# Designing a minibinder against the toxin RelE

The site on RelE, an addiction module toxin from Alphaproteobacteria, poses a mixed chemical problem. Its strand edges offer backbone hydrogen bonds, while greasy and charged side chains lie close together around them. A partner has to bury nonpolar surface while compensating polar groups for the water they lose.

Target sequence: MDEPSELHSVCELKSFRNAAFASGLDEQDISLIVDILSKNPQAGDVMQGTGGCRKLRFAKKGTGKSGGYRTITFYGGSDLPVFLLTVFGKSEKANLTKAERNKLAGLTKIITDSYRGRVVKVGTGT

Starting binder, 71 residues: EPLKRIFVEVTTASGDLRIDHPVLARSPGDVRVTVLARDGERRVIVTTPNERTALIFPPGDVTIRVYEAAQ

This is the structural model for those sequences.
């Protein structure tokens, strides 16, 4: 993706918001995550077996590196927002199980099938 | 005034979806948001001098907030 003038819509699923609040994040924390992904929707490392989900690490301000969080996201293309699927603290979970990865793969298919075309650019002169 | 990142936040009535759509504008006042209800869809049209974008949702009310990106 082309930097720095392209921005991308971000979708906060209820599951992400619930997980964030349960992990001690607040609205300001979520807004920072949203801002980062709007500028770089393909940030993070691709997770095998998840249908293209990525894991992106954030540090919560004032907690240092050990107080960080991992956000699970899905970028399915330019005609979808980037989806915030869930989040967890570094100390809560080191890795996803195979079963969890399979569940994410199912979710990404549902998202793609259900949400394609929900963000439509309308050019001048059309 | 320099361009800023402005978010148009659209939340469905169920709370199941929240979309934060970024645009570049000099201020929130340069962002026009129009809501249309048509045949099983709710359309939120975001217009600035530089873009026009439709955000398309299932039927139902939406809540809209326009805010400047955090520092």

The binder's strand 2 pairs with the target's backbone at V10 and E12, and its strand 5 pairs at target R118, V120 and V122. All structures and binding changes here come from computer prediction, with nothing measured in the lab. Each mutant is made from the best design so far, the incumbent, and is compared with it.

## Along strand 2

Problem: P22L replaces a strand 2 proline that nestles against target L7, H8 and S38. Is the mutant predicted to bind less or more avidly than the starting design?

Solution: Far less avidly. No reliable pose emerges, so leucine's contacts are unknown. Proline's compact ring and restricted backbone may both suit this spot.

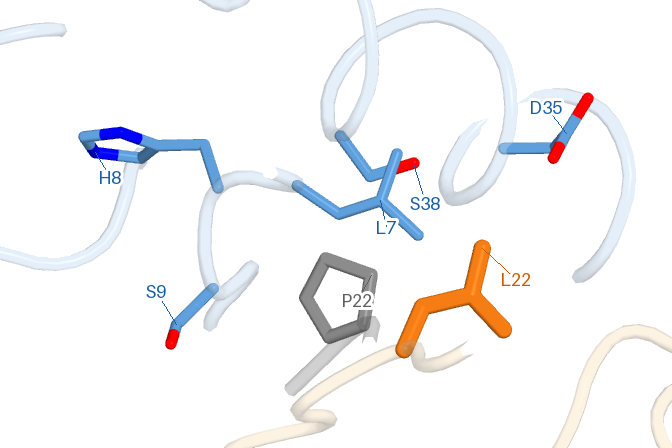
P22L beside target L7, H8 and S38, with the old side chain gray, the new one orange and target residues blue. Throughout, dashed lines are the polar contacts of just the one model drawn; the description keeps to bonds found in a majority of the models.

Problem: L17R puts a charge in place of the strand 2 leucine resting on target Y115. Judge the mutant: does predicted binding drop?

Solution: Yes, it drops steeply. The binder adopts a different pose, in which the arginine finds no lasting partner. Losing nonpolar contact with the tyrosine is a plausible cause.

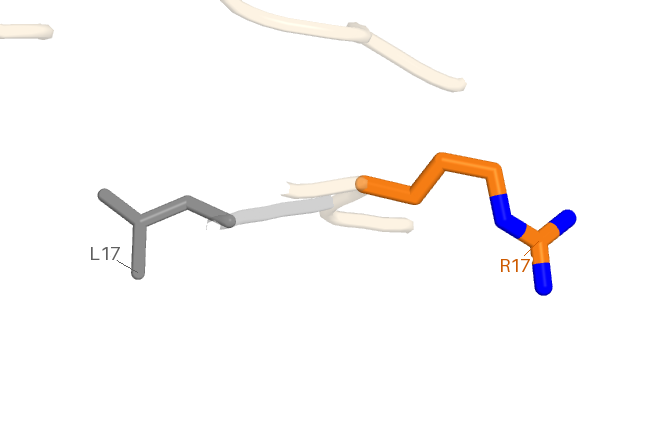
L17R, with the old binder laid onto the new pose and no target residue near enough to draw.

Problem: P22I exchanges the proline lying against target L7, H8 and S38 for a residue that generally favors strands. Is the mutant predicted to bind more strongly?

Solution: No, it appears to bind much more weakly. Again the binder cannot be placed with confidence. Hydrophobicity is apparently no substitute for proline's shape.

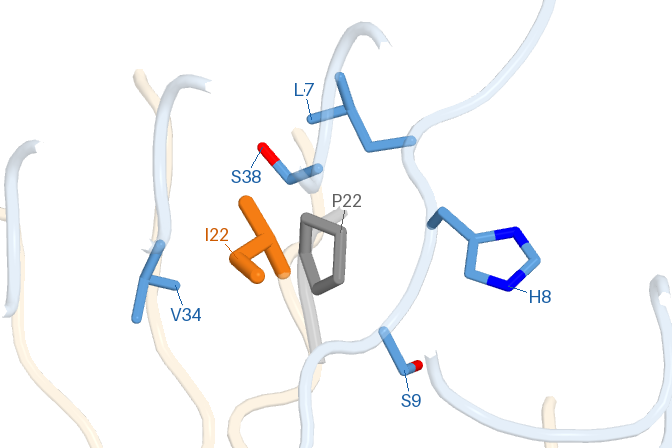
P22I beside target L7, H8, V34 and S38.

## In and around strand 5

Problem: I56L alters a strand 5 residue that leans on target R118 and hydrogen-bonds with it. Would you expect less or more avid binding than the incumbent's?

Solution: About equally avid binding is predicted, so the starting design stays. Leucine keeps the packing and backbone pairing, although another hydrogen bond to R118 goes, as does binder E51's salt bridge with target K121. The two isomers seem to do much the same job.

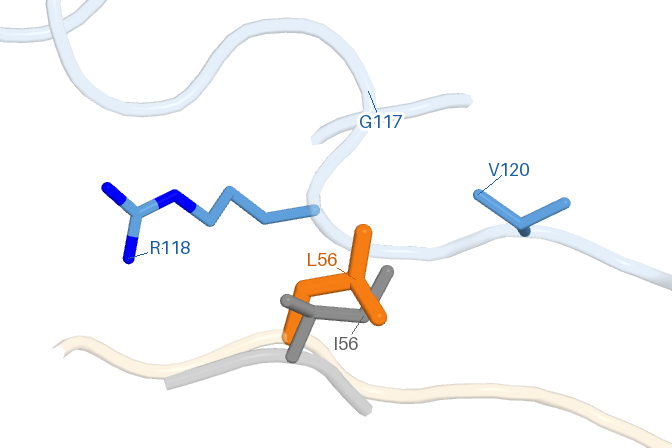
I56L beside target G117, R118 and V120.

Problem: D20K and E51P come together. On strand 2, D20 pairs with target V10, touches V34 and sits near the like-charged E12; on strand 5, E51 forms a salt bridge with target K121. Judge the pair: does modelled binding drop?

Solution: No, it holds steady, and neither mutation is kept. Lysine preserves the pairing and bridges to target E12, but approaches the positive target R17. Proline gives up the K121 bridge. Gains and losses may cancel.

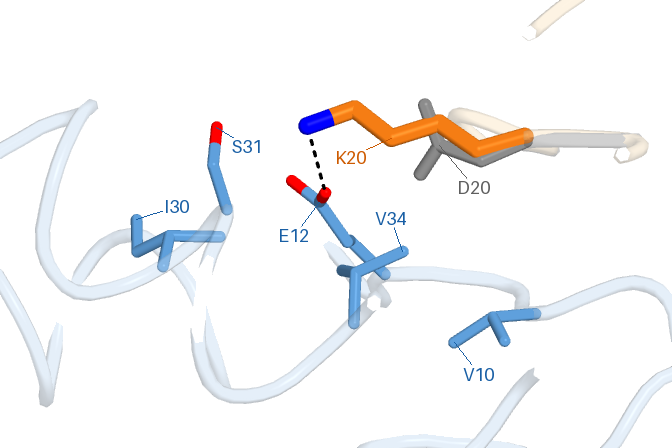
D20K beside target V10, E12 and V34.

Problem: P49A changes a proline in the loop before strand 5, where it has no persistent target contact. Is the mutant predicted to bind more strongly?

Solution: Yes, it appears to bind more strongly, and P49A is carried forward. Alanine makes no lasting contact either, so contacts do not explain the gain. A freer loop might help strand 5 settle.

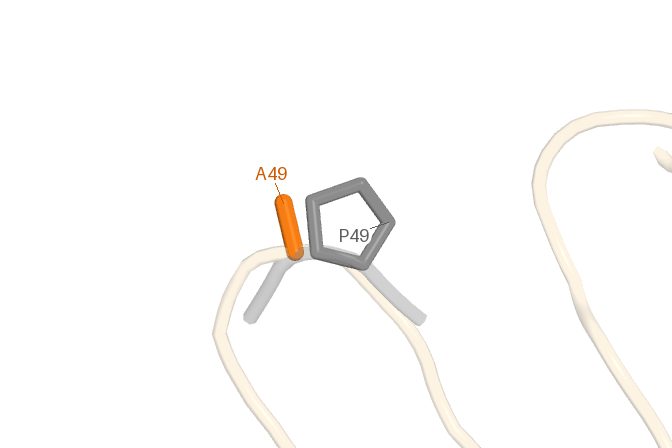
P49A, with no target residue close enough to draw.

Problem: N50R replaces the next loop residue, which only grazes target T124. Can you tell whether the modelled mutant binds less or more avidly than the incumbent?

Solution: About equally avidly, so the incumbent stays. The arginine has no stable target contact, which probably leaves its charge with little to contribute.

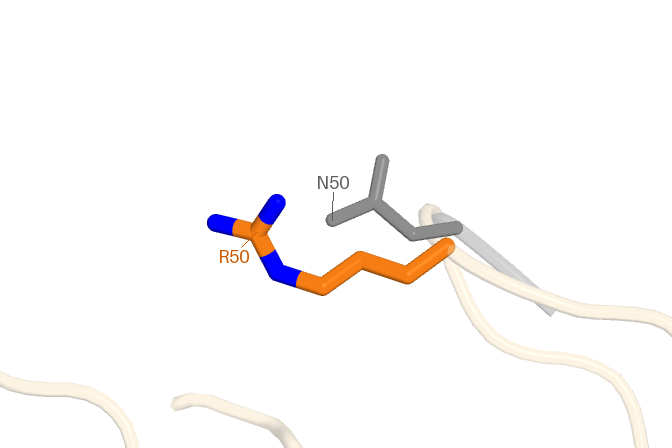
N50R, with no target residue within drawing range.

Problem: E51A and A54V both alter strand 5. In the incumbent, E51 just brushes target K121, while A54 pairs with the backbone of target V120. Judge this mutant: does computed binding drop?

Solution: Yes, it drops sharply, and no dependable pose is found. Valine may crowd the paired strands, since an earlier mutant tolerates losing E51, but neither mutation is tested alone.

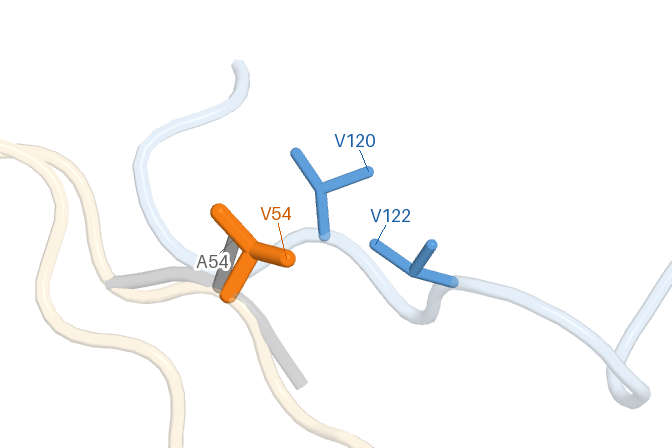
A54V beside target V120 and V122, with the mutant laid onto the earlier design's pose.

## Beside the target's N-terminal strand and loop

Problem: L17V shortens the binder leucine that lies against target Y115. Is stronger binding predicted?

Solution: No, it appears comparable, and leucine stays. Valine makes only glancing contact with target C11, E12 and Y115. Taken with L17R, this suggests that nonpolar character matters more here than close packing.

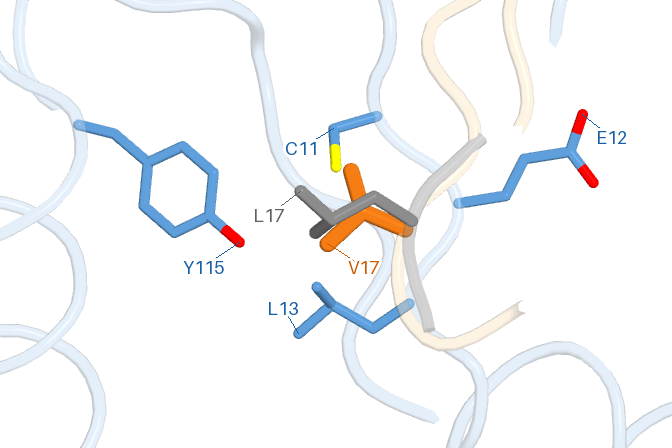
L17V beside target C11, E12 and Y115.

Problem: D20E lengthens the binder acid that pairs with target V10, touches V34 and lies near E12. Should we expect it to bind less or more avidly?

Solution: Less avidly, by prediction. Glutamate keeps the pairing but now presses against target E12, and binder F7 loses contact with target D35. Bringing like charges together is a likely cost, consistent with the tolerance of lysine here alongside E51P.

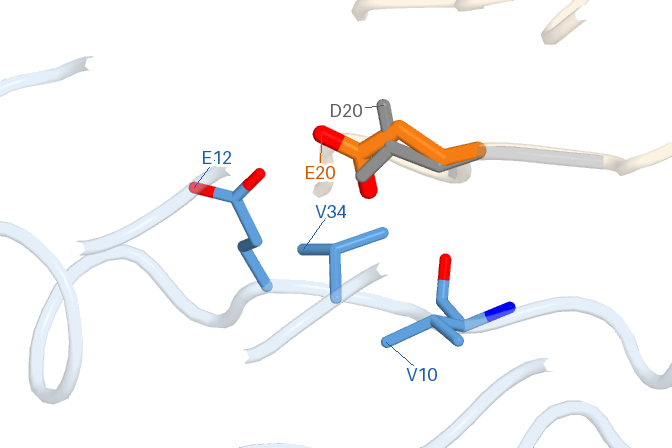
D20E beside target V10, E12 and V34.

Problem: I19A trims the strand 2 isoleucine that sits against target C11. Judge the mutant: does predicted binding fall?

Solution: Yes, it falls a long way. Alanine scarcely reaches target V10 and C11, and binder F7 again parts from target D35. Isoleucine probably supplies buried nonpolar bulk and a preference for strands that alanine lacks.

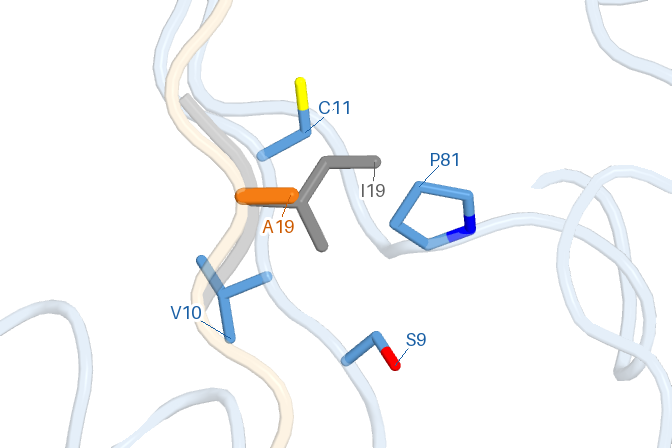
I19A beside target V10, C11 and P81.

Problem: V23L enlarges a strand 2 valine that only skims target L7. Is the mutant predicted to bind more strongly?

Solution: No, it appears to bind more weakly. Leucine gains no firmer hold on L7, and binder F7's contact with target D35 is lost. The local contacts explain little; valine's branching near the backbone may support the strand better.

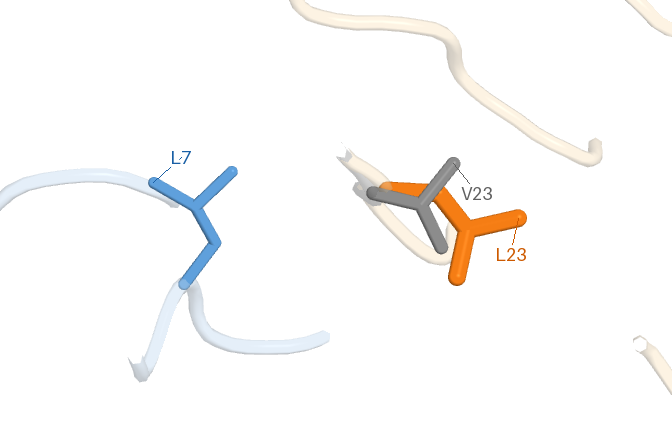
V23L beside target L7.

## Strand 5 and the binder's loops

Problem: T53I replaces a strand 5 threonine in light contact with target V119, V120 and K121. Is the mutant expected to bind less or more avidly than the incumbent?

Solution: Far less avidly, in the prediction, even though isoleucine packs against V120 and K121. Elsewhere, binder A70 meets target S31, and binder E9 nears the like-charged target E12. An unfavorable shift is possible, but the contacts do not clearly explain so large a loss.

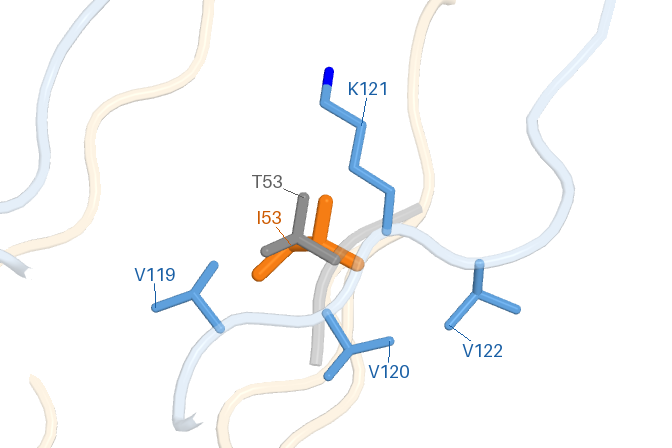
T53I beside target V119, V120, K121 and V122.

Problem: G29S and N50R change two binder loops. G29 has no regular target contact, and N50 grazes target T124. Judge the combination: does computed binding drop?

Solution: No, it climbs, and both mutations join P49A in the incumbent. Serine makes no lasting contact and arginine only grazes T124, so the contacts offer no explanation. Because N50R alone changes little, G29S seems to matter, by itself or together with it, perhaps by steadying its loop.

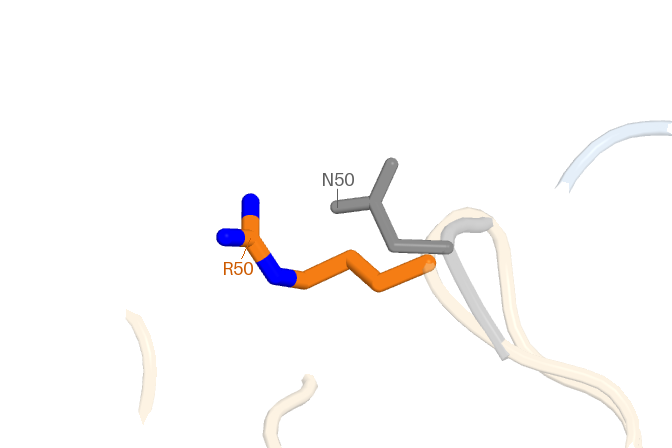
N50R in the double mutant, with no target residue near enough to draw.

Problem: I56P puts proline where the binder's isoleucine packs against target R118 and pairs with its backbone. Is this mutant predicted to bind more strongly?

Solution: No, it appears to bind more weakly. Proline still touches R118, but the backbone bond is gone. Binder E51's salt bridge to target K121 and binder R52's backbone bond to target G123, both present in this incumbent, also vanish. Lacking an amide hydrogen, proline probably disrupts the pairing that leucine preserves.

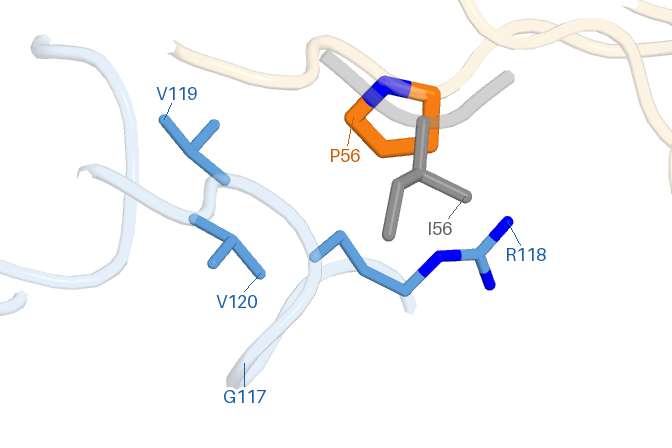
I56P beside target G117, R118, V119 and V120.

Problem: A69E replaces a binder loop alanine that hardly reaches target D35. Would you say the modelled mutant binds less or more avidly?

Solution: Far less avidly. Glutamate lies right against D35, and repulsion between the acids probably outweighs a new backbone bond between binder A49 and target T126.

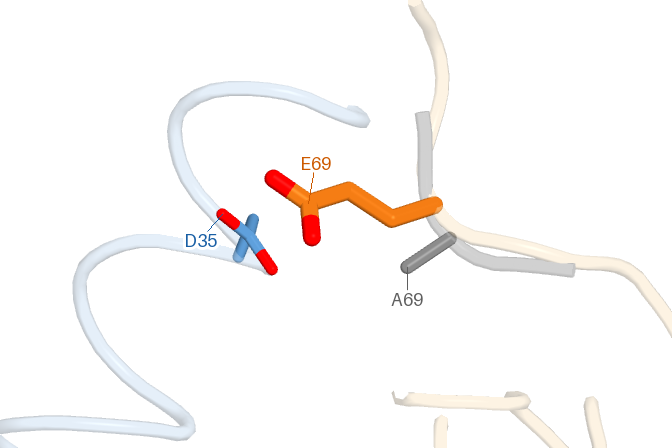
A69E beside target D35.

## Across the paired strands

Problem: P22H and R52L alter strands 2 and 5. P22 rests against target L7, H8 and S38, while R52 leans on target V122 and bonds to the backbone of V122 and G123. Judge the pair: does predicted binding drop?

Solution: Yes, it drops heavily. Leucine keeps the contacts of R52, but histidine retains only target L7. Binder R5 stops packing against target K39, and binder F7 leaves target V34 and S38. This pattern casts suspicion on P22H, though neither mutation is isolated.

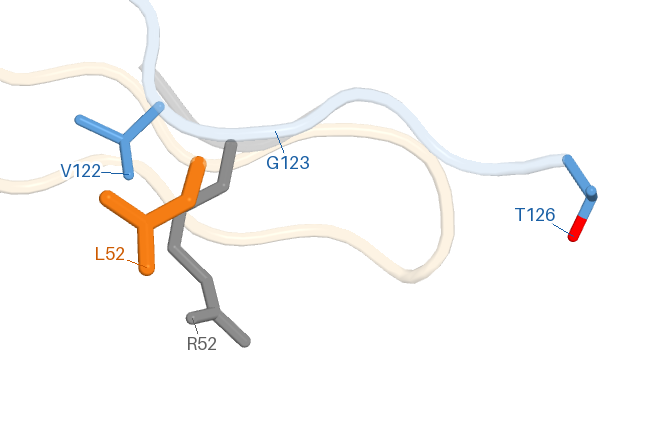
R52L beside target V122, G123 and T126.

Problem: P22L now comes with A69P. The original proline meets target L7, H8 and S38, and the loop alanine brushes target D35. Is the mutant predicted to bind more strongly?

Solution: No, it appears to bind much more weakly. Leucine touches L7 and S38 but misses H8, and the new proline has no consistent contact. Binder F7 loses target S38, while binder T53 gains packing with target K121. Given its earlier result alone, P22L could account for the loss; the effect of A69P is unknown.

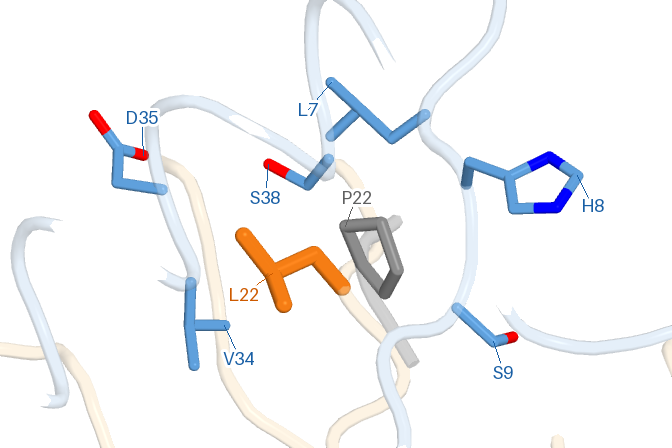
P22L beside target L7, H8, V34 and S38.

Problem: F57L replaces a strand 5 phenylalanine that makes only faint contact with target R118. Is the mutant predicted to bind less or more avidly than the incumbent?

Solution: More avidly, and F57L is kept. Leucine has no lasting target contact, but E41 on the binder's strand 4 gains a salt bridge with R118. Removing the bulky ring may let these opposite charges meet.

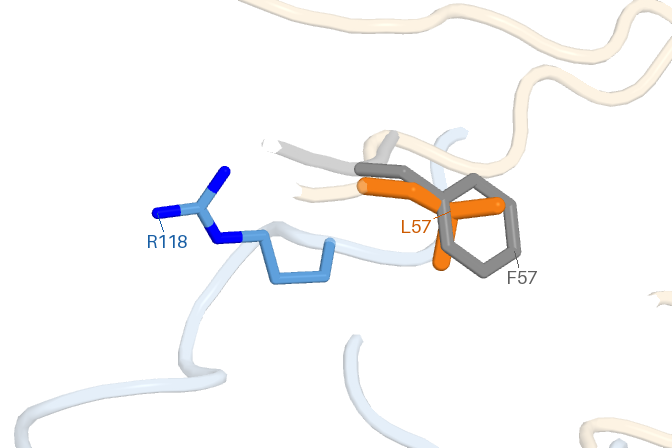
F57L beside target R118.

## The whole interface

The best design carries G29S, P49A, N50R and F57L. It is predicted to bind far more strongly than the start, with a confidently modelled interface.

Final sequence: EPLKRIFVEVTTASGDLRIDHPVLARSPSDVRVTVLARDGERRVIVTTARERTALILPPGDVTIRVYEAAQ

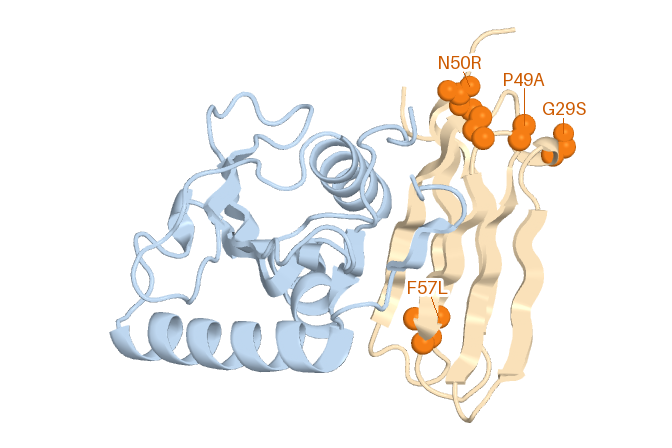
The final complex, with the target pale blue, the binder pale orange and side chains that differ from the start as orange spheres.

The predictions favor a binder that pairs with both target strands. Binder D16, R18 and D20 bond to the backbone of target K14, E12 and V10, while binder R52, A54 and I56 bond to target V122, V120 and R118. Alongside, binder R5 forms a salt bridge with target D35, and binder F7 covers target V34, D35 and S38.

Among binder side chains, the predictions favor proline at 22, a substantial nonpolar residue such as isoleucine at 19 against target C11, and leucine or valine at 17 near target Y115. Position 56 accepts isoleucine or leucine. Valine is preferred to leucine at 23 and threonine to isoleucine at 53, and keeping 54 small is a reasonable precaution.

They disfavor proline at 56, arginine at 17, and acids that press against target E12 or D35. The retained mutations all lie at positions with little or no direct target contact, so the predictions favor preserving the central contacts while adjusting the loops and neighboring side chains.